# Editing a minibinder against glutamyl-tRNA amidotransferase

A lone tyrosine stands out among the many charged and polar side chains of this mostly helical site. The target is a glutamyl-tRNA amidotransferase from unclassified Flavobacteriales, or possibly one domain of it.

Target sequence: MSLESRIMEDIKSAMLSKDALKLEVCRSIKSSILLLKTGKGAEDLTDLKEIELLQKLLKQRQDSAKIYLDQNRLDLAEHEENQARIISSYLPQQYTNEELEELIDELIKELNVTSMKDMGKLIASTISRVKGKSDGKTISKVVKKKLTPPS

Starting minibinder, 85 residues: DDEDEDEAIFDQAFDLLRRAAPRNPAAEEDLAELRRLAEEGLGVNFRGRPETERLVRRIFERIIEAFPDSEDGEEARRVLRLLDR

The two are predicted to dock like this:
């Protein structure tokens, strides 16, 4: 189920349950999806782009909470943190660097990867295996590091 | 369609003001006003409501004036272009 479909369902659910906080967060996510798609000519979002969008929205709430804390406006800071928690619920738990390296090491063994010639295969298999728990840029960086001989 | 676009623009104004409000009392006042309009249901089809449309445009114009070279200023310019079609 895509992020947009989940958000549309959760908007309906939050309206029926009168959950104003979740409704506000879900509408913010929906508006950001629609504006991003409009700016890119109505392209479908990839899973990676959806994760990046959510991470940006999460950081925004966390930054606002820190500012409110610095001002001693604890109720406003708590409001922003509560929204951040809801946004976090739409993000998959991301692999740590150590977990990603271990997974790539396992794939190297499974696919009998021996050289840079296999880099494309390894990257593609890693992307499929992580299912959005790591981004392709991070995966490519780790794969290159593991397959590049030390000079 | 147009109704989904108007709702998204209204919600984006809300998000921009929420980010600016911790550092800007004028943005905090605008946020409170925009929140009241949303509670009254006036964020949907706001382009058919001249006073609501004027507020939304003023919010984005104010963000541009306050933060002309920021990411928020660039986003506000993009939204104003959408309002102008």

All structures here are computed rather than measured, as is every verdict on whether an edit helps, harms or preserves binding.

The binder meets the target mainly through helix 1, which runs from target R27, K30 and L35 to the tyrosine, Y68. Each design edits the baseline, meaning the best binder so far, and its edits carry forward only if it becomes the new baseline.

Design 1. R35→Q/E71→I changes a helix 2 arginine that grazes target E24 and a helix 4 glutamate salt-bridged to target K56. The design is inferior by the score. No reliable pose emerges, so its contacts are unknown, but removing two charges that complement the target is a plausible cost.

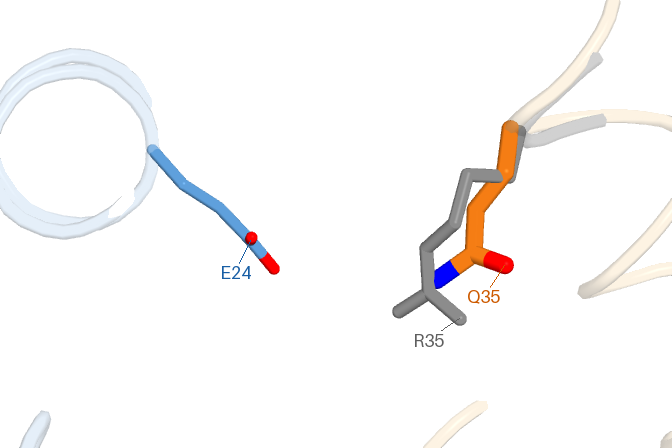
R35→Q is overlaid on the baseline pose near target E24, with the old side chain gray, the new one orange and the target blue. Here and below, any dashes link polar atoms that lie close in one sampled model; only those that persist from model to model count as bonds in the text.

Design 2. In D15→E/E28→A, the helix 1 aspartate hydrogen-bonds to target S28 and pairs with target R61, while the helix 2 glutamate pairs with target R73. By the model, binding is about as likely as before. Binder E15 keeps both interactions and A28 has no lasting contact, suggesting that the R73 bridge is dispensable.

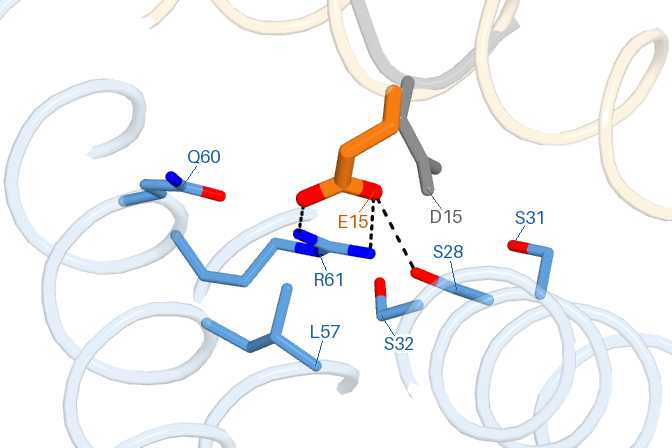
D15→E is shown with target S28, Q60 and R61.

Design 3. P22→D/L82→I replaces a helix 1 proline resting against target S64, I67 and Y68, and a helix 4 leucine brushing target L35 and T38. This design is less likely to bind, by the model, and its placement is uncertain. A carboxylate may be costly to bury against that partly nonpolar patch.

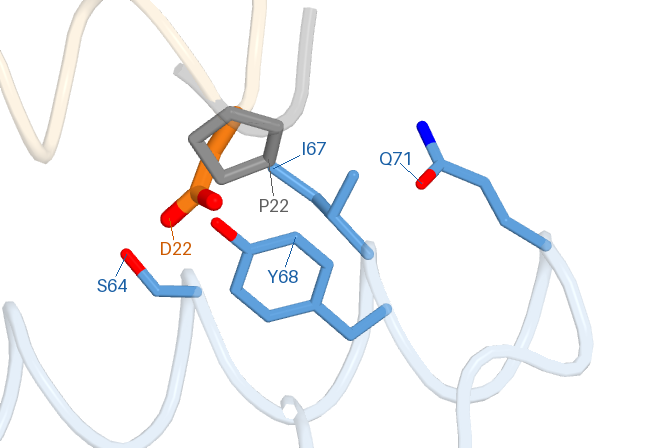
P22→D is overlaid on the baseline pose beside target S64, I67, Y68 and Q71.

Design 4. F14→L/R19→I alters two helix 1 residues: the phenylalanine lies against target E24, and the arginine touches and hydrogen-bonds to target Q60. The result is superior by the score and becomes the baseline. Binder L14 has no persistent contact, I19 leans on Q60 without the hydrogen bond, and binder A8 now reaches target L35. Compact nonpolar side chains may fit better, though either edit could be responsible.

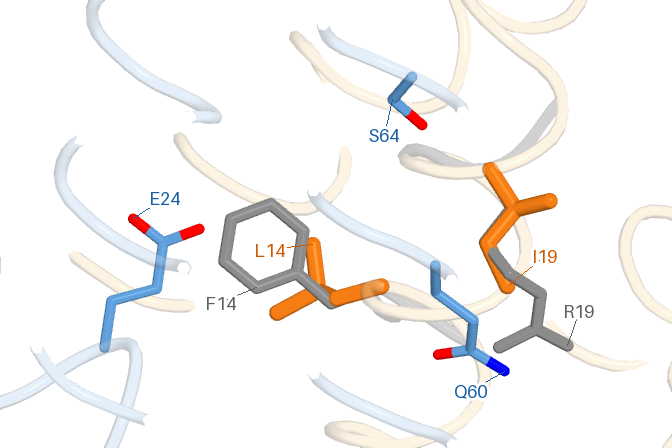
F14→L/R19→I is shown with target E24, Q60 and S64.

Design 5. A8→L/L42→M enlarges a helix 1 alanine facing target S31, L34 and L35, and changes a loop residue with no regular target contact. By the model, it is more likely to bind, and both edits carry forward. Binder L8 meets S31 and L35, perhaps covering the nonpolar surface more fully. Elsewhere, binder E7 bridges to target K30, and binder L14 and R35 settle against target E24.

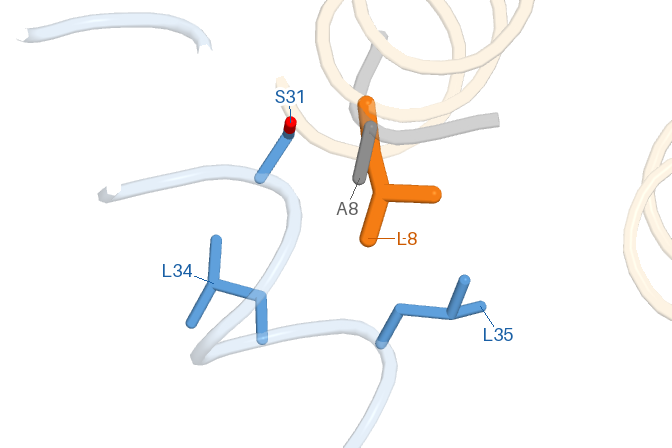
A8→L is shown with target S31, L34 and L35.

Design 6. R18→W/R35→Q removes two arginines. The first, on helix 1, lies against target E80 and the like-charged R61; the second now forms a salt bridge with target E24. The design is far inferior by the score, with no dependable pose. Lost attraction to the target's acids, or tryptophan's bulk, may outweigh any relief from repulsion.

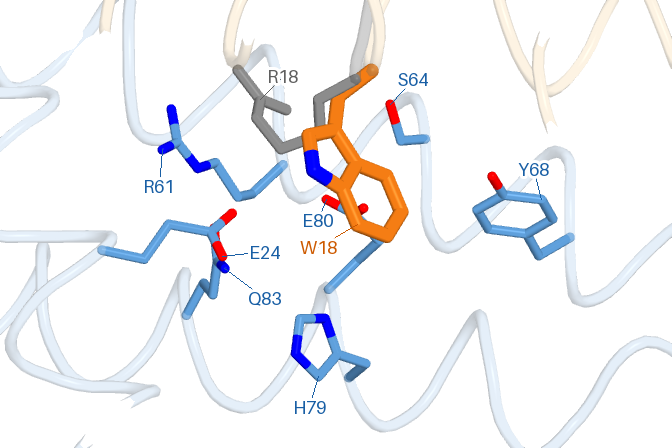
R18→W is overlaid on the baseline pose among target E24, R61, Y68 and E80.

Design 7. D15→H/R78→I replaces the aspartate bonded to target S28 and a helix 4 arginine touching target L35. Binding is much less likely, by the model. The complex is too uncertain to read, but histidine may be a poor substitute for an acid near target R61.

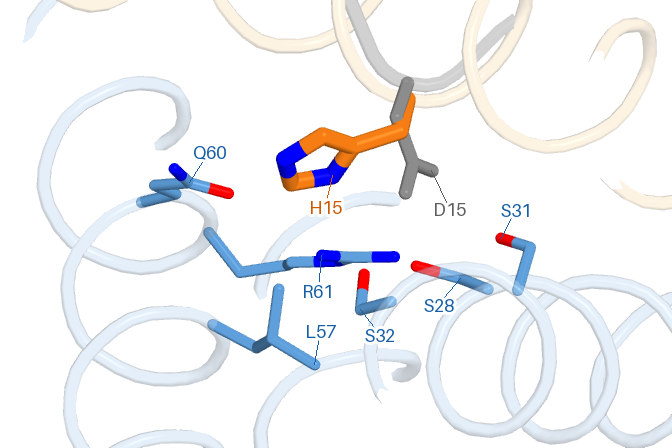
D15→H is overlaid on the baseline pose near target S28, Q60 and R61.

Design 8. P22→A/L82→R changes the proline on target S64, I67 and Y68, whose backbone bonds to target Q71, and a leucine with no stable contact. Superior by the score, this becomes the baseline. Binder A22 keeps those contacts and adds a backbone hydrogen bond to Y68, while binder R82 finds no regular partner and E75 leaves target L35. Alanine probably lets the backbone approach the tyrosine, although its effect is not isolated.

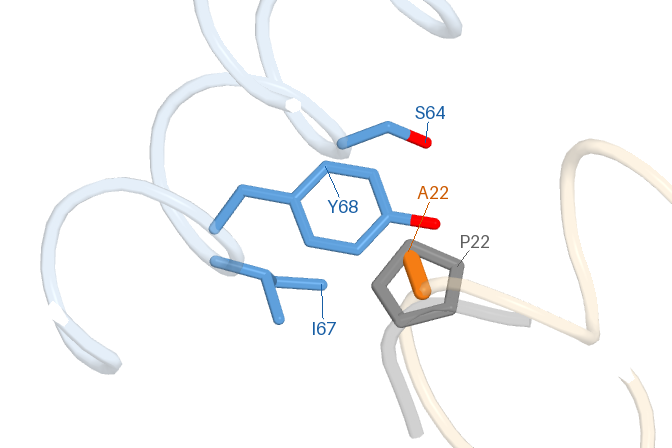
P22→A is shown with target S64, I67 and Y68.

Design 9. I19→Q/R35→E makes the residue against target Q60 polar and reverses the charge paired with target E24. The model rates it far less likely to bind and cannot place it reliably. Repulsion between binder E35 and target E24 is a likely cause, and losing the isoleucine may add to it.

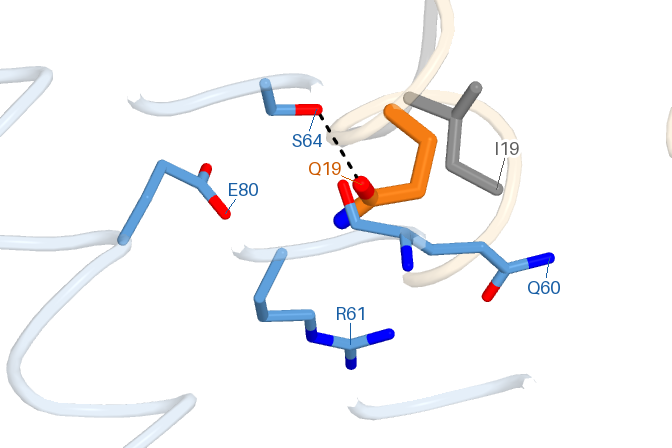
I19→Q is shown with target Q60, R61, S64 and E80.

Design 10. R18→Q/A22→W exchanges an arginine now salt-bridged to target E80 and the alanine beside target Y68. By the score, it is greatly inferior. There is no trustworthy pose, but glutamine cannot supply the salt bridge, and tryptophan probably needs more room than the alanine's site offers.

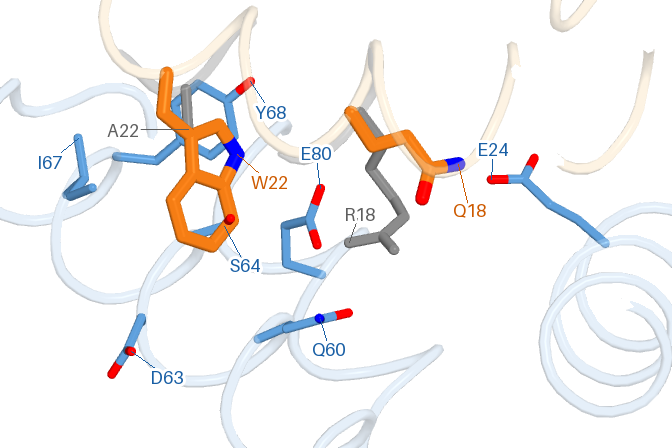
R18→Q/A22→W is overlaid on the baseline pose near target S64, I67, Y68 and E80.

Design 11. R23→A/E39→D shortens a helix 1 arginine lying on target I67 and a helix 2 glutamate touching target A20. The design is much less likely to bind, by the model, and its position is unresolved. These peripheral contacts may depend on reach, though they hardly explain so large a drop.

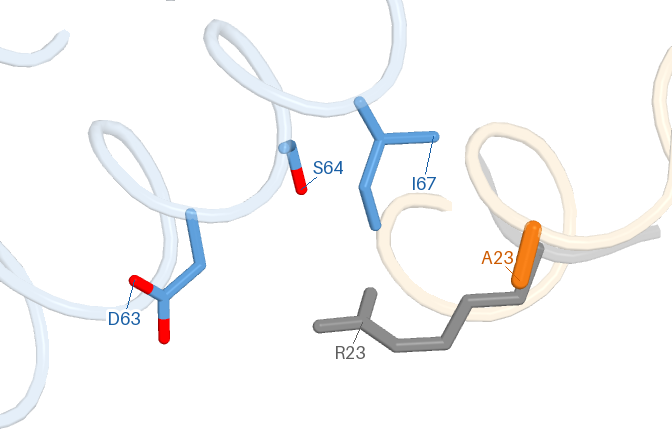
R23→A is shown with target D63, S64 and I67.

Design 12. L14→M/R35→K changes two residues that press on target E24, the arginine also forming a salt bridge. It is far inferior by the score. Neither new side chain holds a contact. Binder R18 picks up E24, but binder E7 and D11 lose packing against target R27, and E7 loses its bridge to target K30. Keeping the charge and general character of this pair seems insufficient to keep the binder seated.

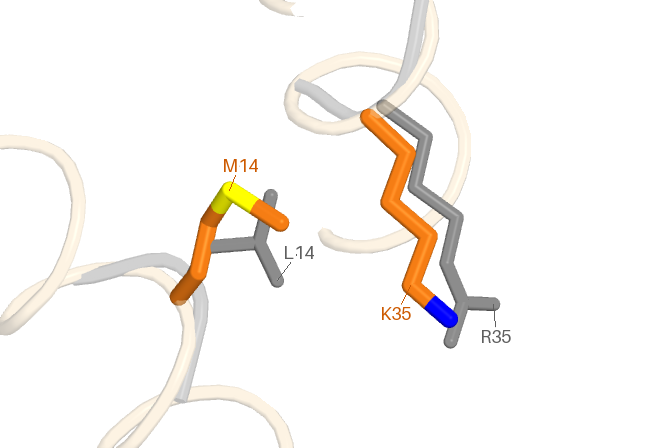
L14→M/R35→K is shown with the old binder overlaid on the new pose and no target residue near enough to draw.

Design 13. E7→I/E39→D replaces the helix 1 glutamate bridging target R27 and K30, and again shortens the one at target A20. By the model, binding is far less likely, and no credible pose results. Isoleucine cannot pair with the basic residues, but E39→D, shared with design 11, could also be responsible.

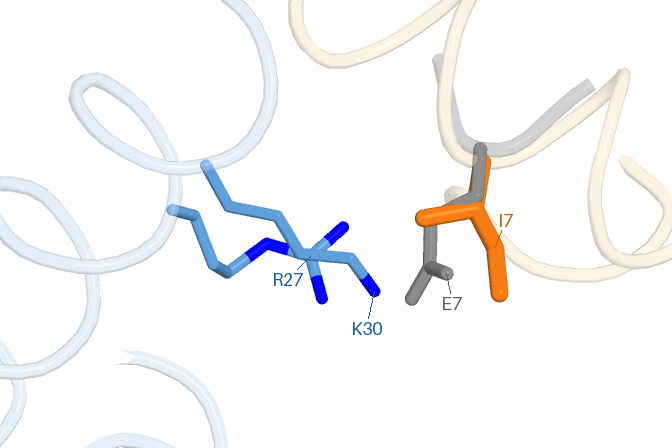
E7→I is overlaid on the baseline pose beside target R27 and K30.

Design 14. A21→S/E28→Q edits a helix 1 alanine skimming target Y68 and the glutamate paired with target R73. The design is about level by the score, so the baseline stands. Binder S21 still only skims Y68, while Q28 trades the salt bridge for a hydrogen bond to that tyrosine. As in design 2, this charge appears optional.

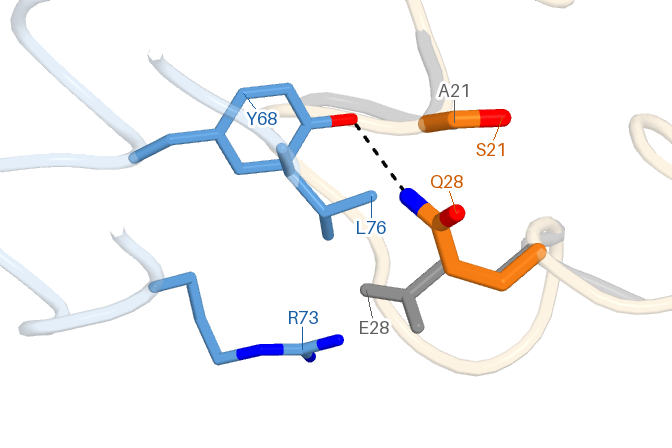
A21→S/E28→Q is shown with target Y68, R73 and L76.

Design 15. D15→R/E28→M removes two acids, one now hydrogen-bonded to target S28 and S31, the other bridging to target R73. The score marks it far inferior, and its contacts cannot be assigned. Since binder position 28 tolerates alanine and glutamine, suspicion falls on R15, a long positive side chain near target R61.

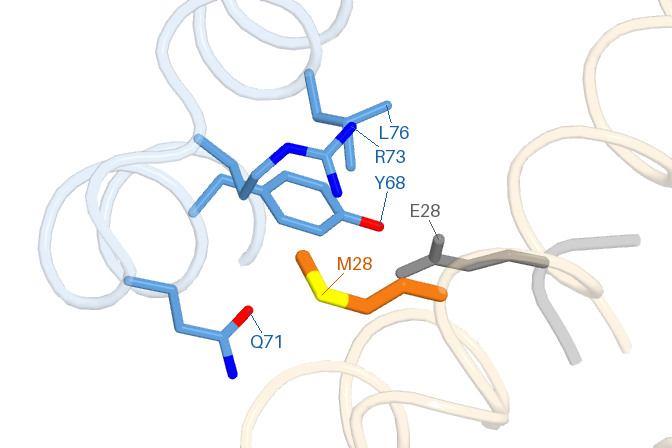
E28→M is shown with target Y68, Q71, R73 and L76.

Design 16. E7→M/R35→K changes the partner of target R27 and K30 along with the partner of target E24. This design is much less likely to bind, by the model. Binder M7 only brushes R27, and binder L14 leaves E24, although K35 retains the salt bridge this time. Losing the acid is a plausible cause, but lysine may contribute, since both designs containing it lose the packing at binder position 14.

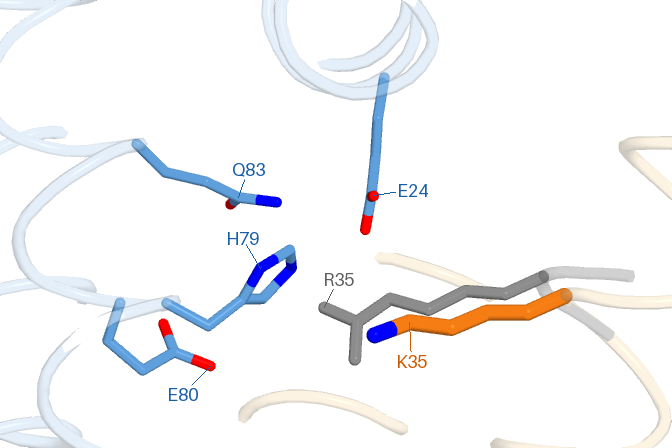
R35→K is shown with target E24, H79, E80 and Q83.

Design 17. L8→H/I19→F puts rings in place of the leucine on target S31 and L35 and the isoleucine on target Q60. By the score, the result is inferior. Binder H8 hydrogen-bonds to S31 and touches target L34 and L35, but binder F19 merely grazes target S64. Binder Q12 and A22 lose target L35 and I67, respectively, suggesting that the rings disturb how helix 1 sits.

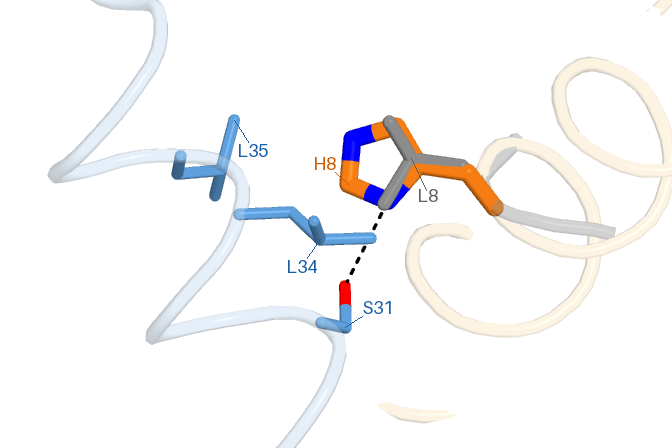
L8→H is shown with target S31, L34 and L35.

Design 18. L8→A/A22→I trims the leucine against target S31 and L35 and enlarges the alanine against target S64, I67 and Y68. The model finds binding far less likely and offers no firm pose. Earlier baselines dock with A8, so crowding by the branched I22 is the stronger suspect, perhaps compounded by lost leucine packing.

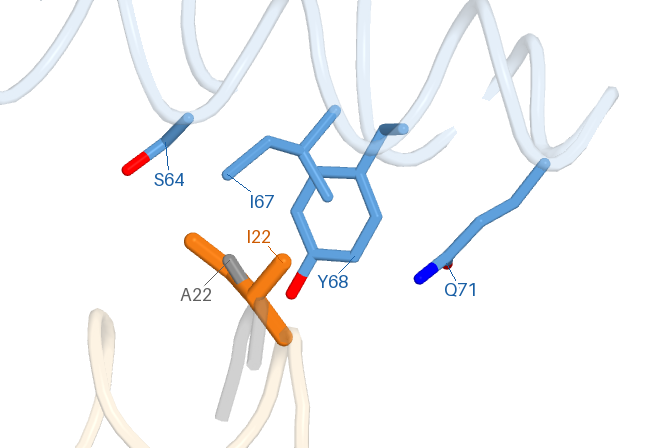
A22→I is overlaid on the baseline pose beside target S64, I67, Y68 and Q71.

Design 19. D11→H/L16→T changes two helix 1 residues, an aspartate salt-bridged to target R27 and a leucine without a sustained target contact. The design is superior by the score and becomes the baseline. Binder H11 rests against R27 without the bridge, and T16 remains unengaged. Binder Q12 gains hydrogen bonds to target S31 and S32, while binder E7 leaves R27 and L8 leaves S31. The new bonds may outweigh those losses, though neither edit can be credited alone.

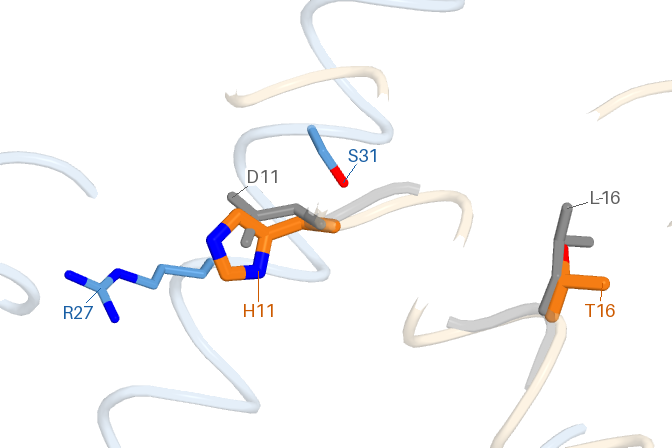
D11→H/L16→T is shown with target R27 and S31.

Design 19 is the best overall, far superior to the start by the score, with a confidently predicted interface. It carries A8→L/D11→H/F14→L/L16→T/R19→I/P22→A/L42→M/L82→R.

Final sequence: DDEDEDELIFHQALDTLRIAAARNPAAEEDLAELRRLAEEGMGVNFRGRPETERLVRRIFERIIEAFPDSEDGEEARRVLRRLDR

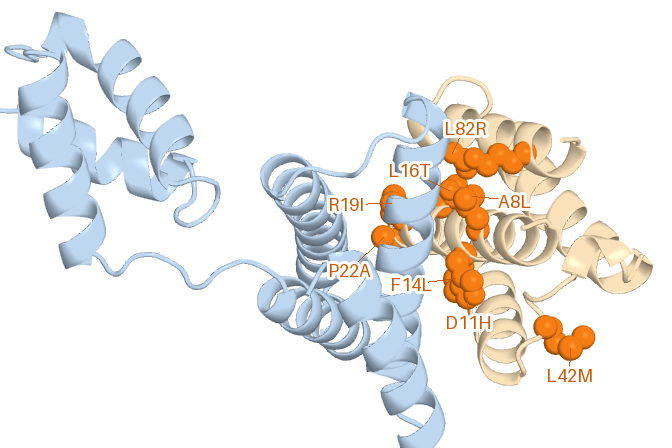
The final complex has the target in pale blue, the binder in pale orange and the side chains that differ from the start as orange spheres.

Because the edits come in pairs, the target's preferences at single positions remain inferences. Along binder helix 1, the predictions favor aliphatic side chains of suitable size: leucine at 8 against target L34 and L35, leucine at 14 against target E24, isoleucine at 19 against target Q60, and a small alanine at 22, whose backbone bonds to target Y68 and Q71. Binder H11 lies against target R27, and binder Q12 bonds to target S31 and S32.

The predictions also favor complementary charges: acids at binder positions 7 and 15 for target K30 and R61, and arginines at 18 and 35 for target E80 and E24. Binder R23 and E39 appear worth keeping, whereas position 28 can do without its charge. They disfavor designs with a bulky or acidic residue at 22, glutamine or phenylalanine at 19, a lost charge at 7, 15 or 18, or any tested replacement for R35, even lysine.